The antibody Fv covers a largely helical patch of HypA, a bacterial nickel metallochaperone for hydrogenase maturation. The patch presents aromatic side chains beside an acidic loop.

Target: MHEFSIALEIVDTLQKNEYLEGVKSVDEIKLNIGKYSGVDKNYLIFAFQNLDDERFKDVLLNFISNDGDEITIQEILVD

Starting design: VH: QVQLVESGPGRVKPSQTLSLTCTVSGDSIITRSHTLNWIRQPAGKELEWIGRIFYSGRTNYNPSLKSRVTISVDRSKNEFSLTLNSVTAADTAVYFCGRLDFIVLRTYWGQGTLVTVSS VL: AIQMTQSPSTLSASVGDRVTITCRASQDIGRFFAWYQQKPGKAPKLLIYDKGKLESGVPTRFSGSGSGTEFTLTISSLQPDDFASYYCQQFMREWTFGRGTKVEIK

All structures and outcomes here are computational, with each verdict resting on a predicted interface rather than an assay. H: and L: mark the binder's heavy and light chains, and unprefixed residues belong to the target. Numbering is sequential along each chain.

## Design 1

H:p.Phe54Tyr + H:p.Arg58Gln + H:p.Phe102Arg + L:p.Arg93Asn changes three loops. Beforehand, H:Phe54 lies along Asn50 to Asp52, H:Arg58 pairs with Asp52, H:Phe102 touches Phe4, Phe46 and Asn50, and L:Arg93 engages Gln49 and Asp58.

Scored against the target, the variant shows a large predicted loss in affinity and is dropped. No reliable pose emerges. Placing charged H:Arg102 among aromatic rings is a plausible but untested cause.

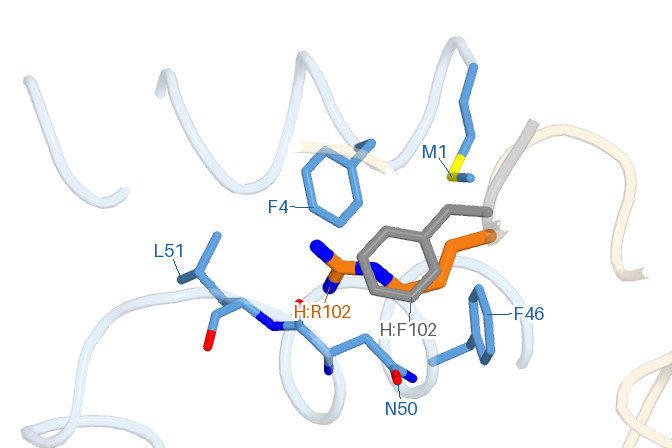
H:p.Phe102Arg overlaid on the earlier pose near Phe4, Phe46 and Asn50, with the old side chain gray, the new one orange and target residues blue. Only one of the repeated predictions is pictured each time, with dashes for its possible hydrogen bonds; some don't hold up in repeat predictions, and the text doesn't count them.

## Design 2

H:p.Leu105Glu replaces a CDR-H3 leucine resting against Tyr43 and Phe46.

The variant is predicted to perform worse than the starting design, which stays. Glutamate leaves both rings and touches Met1, probably because a carboxylate suits this aromatic surface poorly.

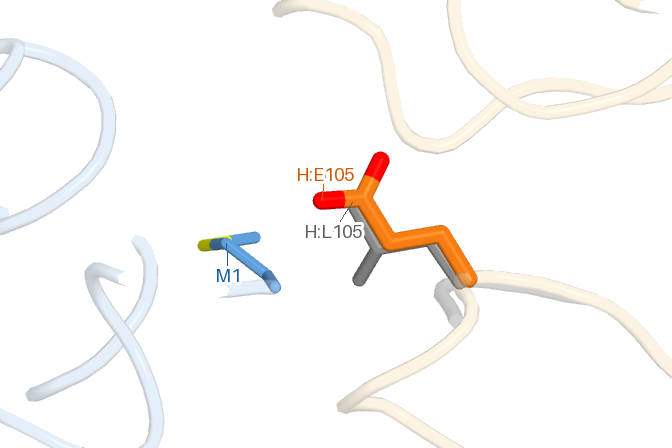
H:p.Leu105Glu near Met1, with the old binder overlaid on the new pose.

## Design 3

L:p.Met92Thr alters a CDR-L3 residue that touches Ile45 and hydrogen-bonds to Asn50 through its backbone.

The short version: much better predicted binding, and the mutation is kept. Threonine retains the backbone bond but leaves Ile45. Elsewhere, the heavy chain gains contacts with His2, Phe4 and Leu8, while L:Arg93 releases Gln49. The shorter side chain may let the Fv settle differently.

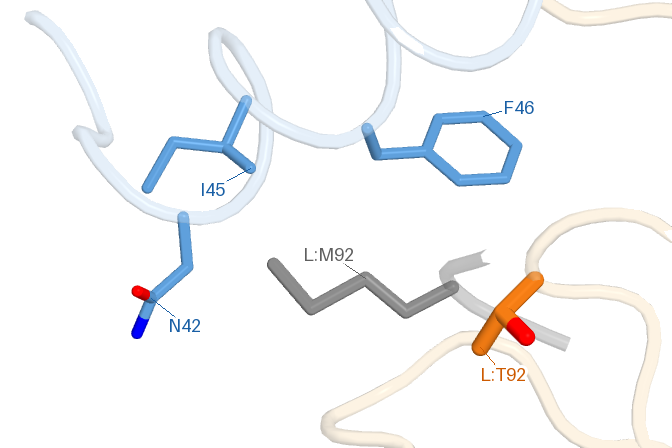
L:p.Met92Thr beside Asn42, Ile45 and Phe46.

## Design 4

H:p.Ser33Tyr enlarges a CDR-H1 residue touching Phe4.

Against the target, its modelled performance is on par with the best design so far, so serine stays. Tyrosine also reaches Leu8, but that extra contact apparently adds little.

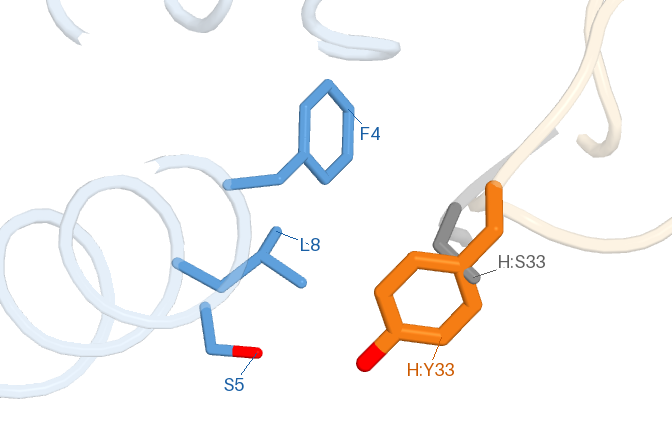
H:p.Ser33Tyr with Phe4, Ser5 and Leu8.

## Design 5

H:p.Arg58His + L:p.Phe32Tyr replaces an arginine salt-bridged to Asp52 and Glu54, and a CDR-L1 ring against Tyr43 and Phe46.

Scoring predicts a large loss in affinity, and neither is kept. H:His58 merely touches Glu54, L:Tyr32 retains only Phe46, and H:Phe102 loses Tyr43 and Phe46. Lost charge pairing or disturbed aromatic packing could be responsible.

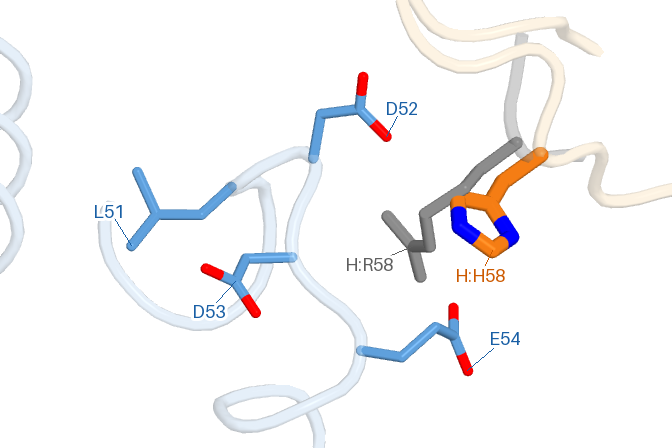
H:p.Arg58His facing Leu51 through Glu54.

## Design 6

In H:p.Ile103Tyr + L:p.Gly30Ser, the outgoing isoleucine touches His2 and Phe4 and makes backbone hydrogen bonds to His2 and Tyr43. The glycine has no lasting contact.

The variant is predicted to outperform the best design so far, and both mutations carry forward. H:Tyr103 preserves those contacts and adds hydrogen bonding to Ser5, while L:Ser30 meets Asn42. Either addition could explain the gain.

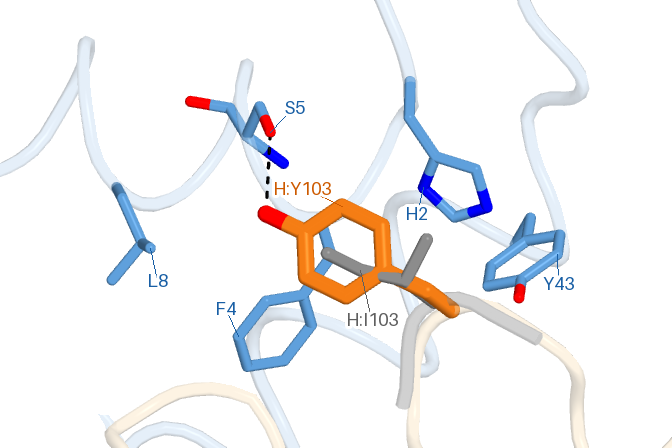
H:p.Ile103Tyr among His2, Phe4, Ser5 and Tyr43.

## Design 7

Next is H:p.Arg32Asp + H:p.Phe102Leu + H:p.Leu105Ala + L:p.Arg93Ser. H:Arg32 grazes Phe4, H:Phe102 contacts Phe4, Tyr43, Phe46 and Asn50, H:Leu105 covers Tyr43 and Phe46, and L:Arg93 bonds to Lys57 and Asp58.

In short, better binding is expected, and all four are kept. H:Leu102 and H:Ala105 maintain the packing, and the alanine backbone bonds to Tyr43. H:Leu100 now reaches Phe46 and H:Arg52 the Gln49 backbone, although L:Ser93 gives up the arginine's bonds. Smaller CDR-H3 side chains may allow a closer fit, but no mutation is isolated.

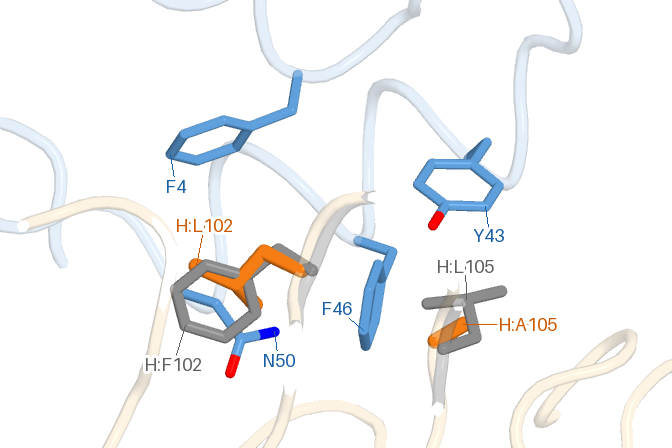
H:p.Phe102Leu + H:p.Leu105Ala against Phe4, Tyr43, Phe46 and Asn50.

## Design 8

H:p.Tyr103Ser removes a side chain that lies against His2 and Phe4 and hydrogen-bonds to Ser5.

In the model, the variant performs worse than the best design so far, so tyrosine stays. Serine makes only backbone bonds, to Met1 and Tyr43, suggesting that a hydroxyl without the ring's reach and surface is insufficient.

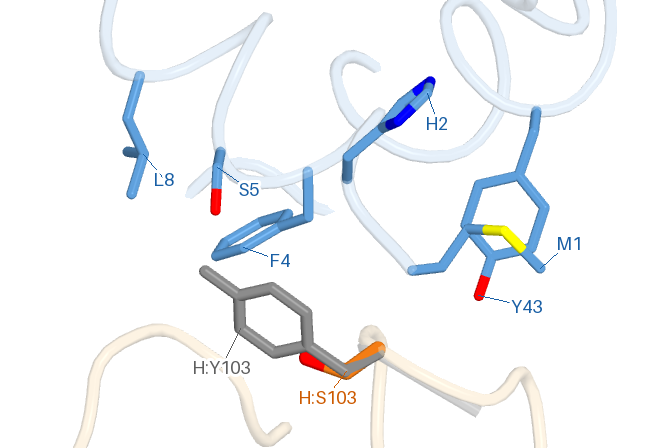
H:p.Tyr103Ser with Met1, His2, Phe4, Ser5 and Tyr43.

## Design 9

H:p.Phe54Ser + H:p.Leu102Phe changes the CDR-H2 ring covering Asn50 to Asp52 and the leucine touching Phe4, Phe46 and Asn50.

The computed result is a large loss in affinity, and the pair is discarded. There is no dependable pose to inspect. Since earlier designs accommodate H:Phe102, losing the H:Phe54 ring seems the likelier cause.

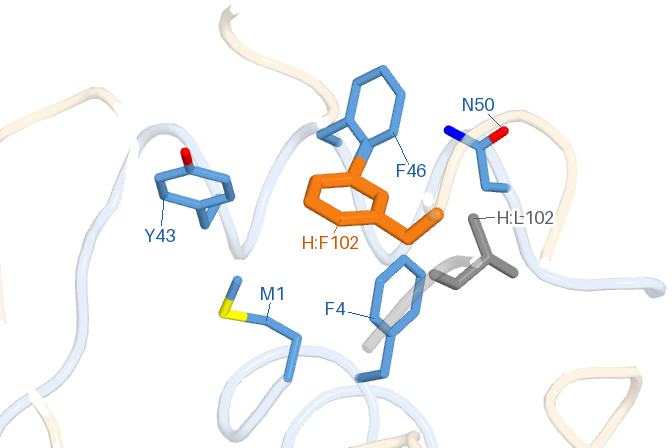
H:p.Leu102Phe near Phe4, Tyr43, Phe46 and Asn50.

## Design 10

The mutations are H:p.Phe54Tyr + H:p.Arg58Lys + H:p.Tyr103Lys + H:p.Val104Leu. The first two sites cover Asn50 to Glu54, H:Tyr103 holds His2, Phe4 and Ser5, and H:Val104 brushes Tyr43.

The variant is predicted to fall below the best design so far and is dropped. H:Tyr54 keeps its packing, but H:Lys58 loses the Asp52 salt bridge and H:Lys103 the Ser5 bond. H:Leu100 and H:Ala105 also leave Phe46. Any of these losses may contribute.

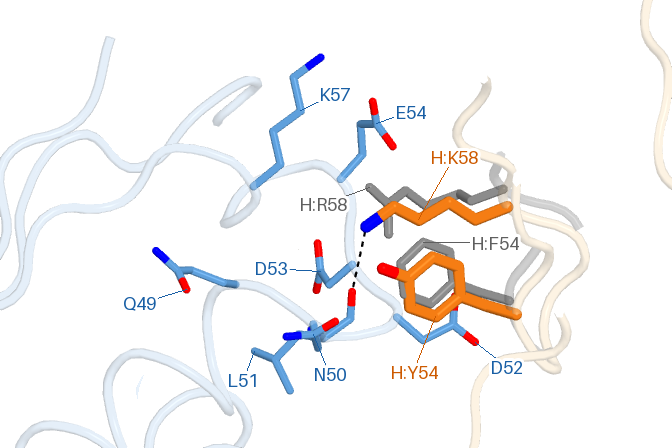
H:p.Arg58Lys + H:p.Phe54Tyr along Gln49 through Glu54.

## Design 11

H:p.Asp32Lys + H:p.Phe54Trp reverses a charge that scarcely meets Phe4 and enlarges the ring over Asn50 to Asp52.

The short version: no predicted change in binding, and neither is adopted. Tryptophan keeps the packing and bonds to the Asn50 backbone, perhaps offsetting the lost links from H:Arg52 to Gln49 and H:Arg58 to Asp52.

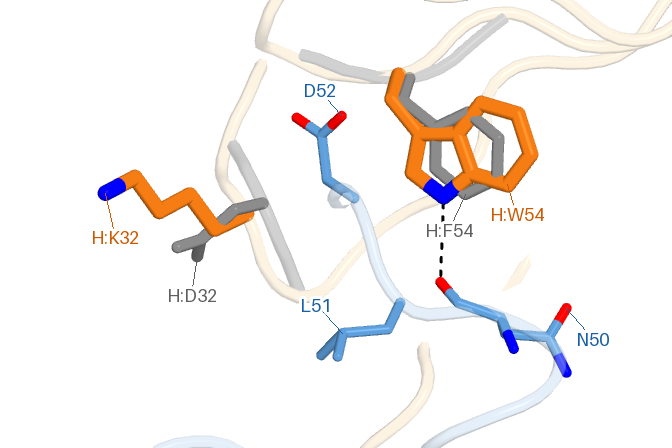
H:p.Phe54Trp + H:p.Asp32Lys, shown with Asn50, Leu51 and Asp52.

## Design 12

In H:p.Asp32Ile + H:p.Ser33Ile + H:p.Tyr55His + H:p.Ser56Arg, the first two original residues skim Phe4 and the third skims Asp52. H:Ser56 bonds to Asp52 through both backbone and side chain.

Against the target, predicted performance is worse than the best design so far, which stands. The isoleucines reach Leu8 and Phe4, but H:Arg56 keeps only the backbone bond. The Asp52 salt bridge and some Phe46 packing also disappear, and these losses probably outweigh the new contacts.

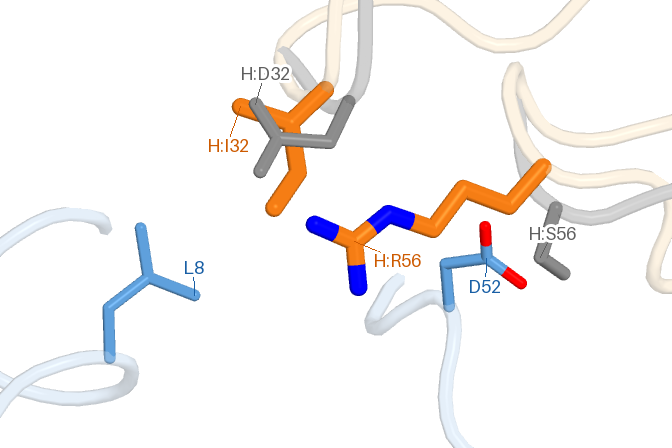
H:p.Ser56Arg + H:p.Asp32Ile with Asp52 and Leu8.

## Design 13

H:p.Arg58Asn removes the arginine that pairs with Asp52 and Glu54 and bonds to the Leu51 backbone.

Scored against the target, the variant shows essentially no change in predicted affinity, and arginine stays. Asparagine hydrogen-bonds to Asp52 and touches Glu54. The salt bridges therefore appear dispensable, which weakens them as an explanation for earlier losses.

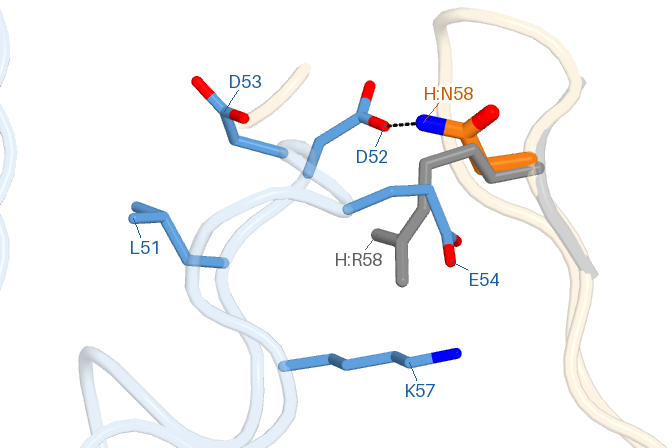
H:p.Arg58Asn beside Leu51 through Glu54.

## Design 14

H:p.Tyr103Lys + L:p.Ser30Thr replaces the tyrosine on His2, Phe4 and Ser5, and the serine against Asn42.

The variant is expected to bind less well than the best design so far and is set aside. Threonine still meets Asn42, whereas lysine retains only a backbone bond to Tyr43. As in design 8, the missing ring is the likely cause.

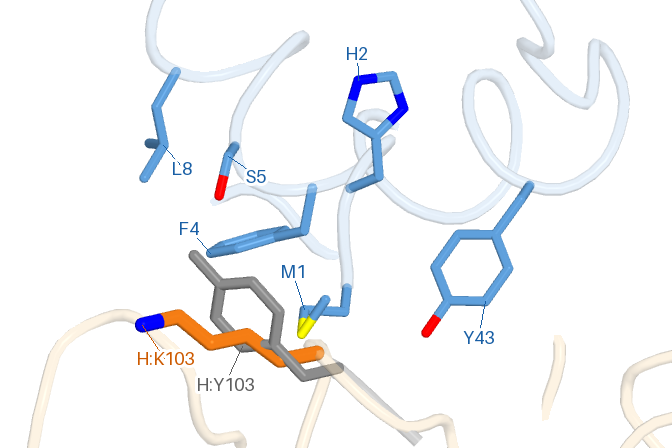
H:p.Tyr103Lys near His2, Phe4, Ser5 and Tyr43.

## Design 15

H:p.Leu100Phe + L:p.Thr92Met enlarges a leucine touching Phe46 and a threonine whose backbone bonds to Asn50.

In short, much worse binding is predicted, and both are dropped. H:Phe100 still touches Phe46, but L:Met92 loses the Asn50 bond, and heavy-chain contacts with Gln49 and Leu51 slip. Crowding by methionine would agree with design 3, though phenylalanine may share the blame.

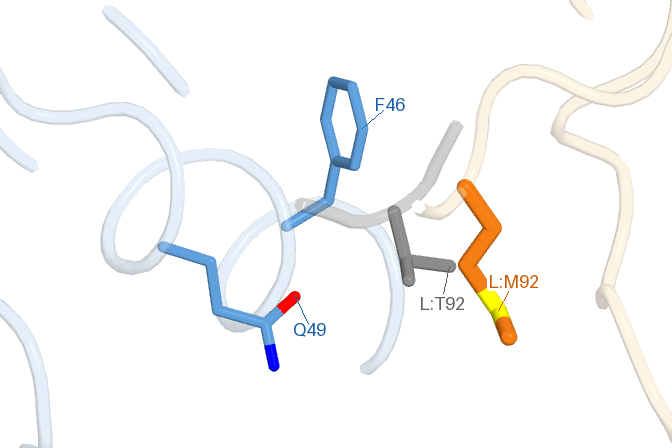
L:p.Thr92Met next to Phe46 and Gln49.

## Design 16

This design carries H:p.Arg58Lys + H:p.Val104Ile + L:p.Arg31Val + L:p.Phe91Gln. Beforehand, H:Arg58 engages the acidic loop, H:Val104 grazes Tyr43, L:Arg31 pairs with Asp40 and touches Tyr43, and L:Phe91 rests on Phe46.

Modelled performance is far below the best design so far, and nothing carries forward. L:Val31 cannot pair with Asp40, L:Gln91 hardly reaches Phe46, and H:Tyr103 loses His2. The light-chain changes are plausible causes, but neither is tested alone.

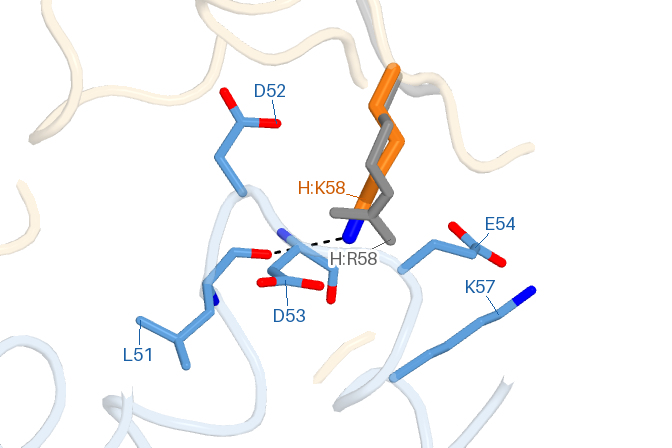
H:p.Arg58Lys with Leu51 through Glu54 and Lys57.

## The best design overall

Design 7 is the overall best, with a confidently modelled interface and far better predicted binding than the start. It carries H:p.Arg32Asp + H:p.Phe102Leu + H:p.Ile103Tyr + H:p.Leu105Ala + L:p.Gly30Ser + L:p.Met92Thr + L:p.Arg93Ser.

Final sequence: VH: QVQLVESGPGRVKPSQTLSLTCTVSGDSIITDSHTLNWIRQPAGKELEWIGRIFYSGRTNYNPSLKSRVTISVDRSKNEFSLTLNSVTAADTAVYFCGRLDLYVARTYWGQGTLVTVSS VL: AIQMTQSPSTLSASVGDRVTITCRASQDISRFFAWYQQKPGKAPKLLIYDKGKLESGVPTRFSGSGSGTEFTLTISSLQPDDFASYYCQQFTSEWTFGRGTKVEIK

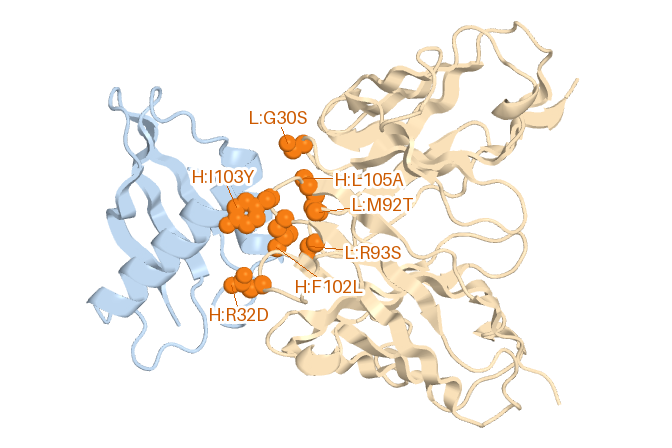
The final complex, with the target pale blue, the binder pale orange and side chains that differ from the start as orange spheres.

## What the predictions favor

The predictions favor nonpolar packing over Phe4, Tyr43 and Phe46, supplied by H:Leu100, H:Leu102 and H:Ala105 alongside the rings of L:Phe32 and L:Phe91. H:Tyr103 extends the interface to His2 and Ser5. Compact L:Thr92, bonded through its backbone to Asn50, is the only gain traced to a single mutation.

At the acidic loop, the models favor an aromatic residue at H:54 and a small hydrogen-bonding one at H:56, while H:58 accepts arginine or neutral asparagine. H:Arg52 at Asn50 and L:Arg31 at Asp40 add further polar contacts. Extra bulk in CDR-H1 shows no benefit.

The clearest things to avoid are glutamate at H:105, methionine at L:92 and loss of the ring at H:103. Arginine at H:102, serine at H:54, tyrosine at L:32 and glutamine at L:91 are also suspect, though each appears only in combination with other mutations.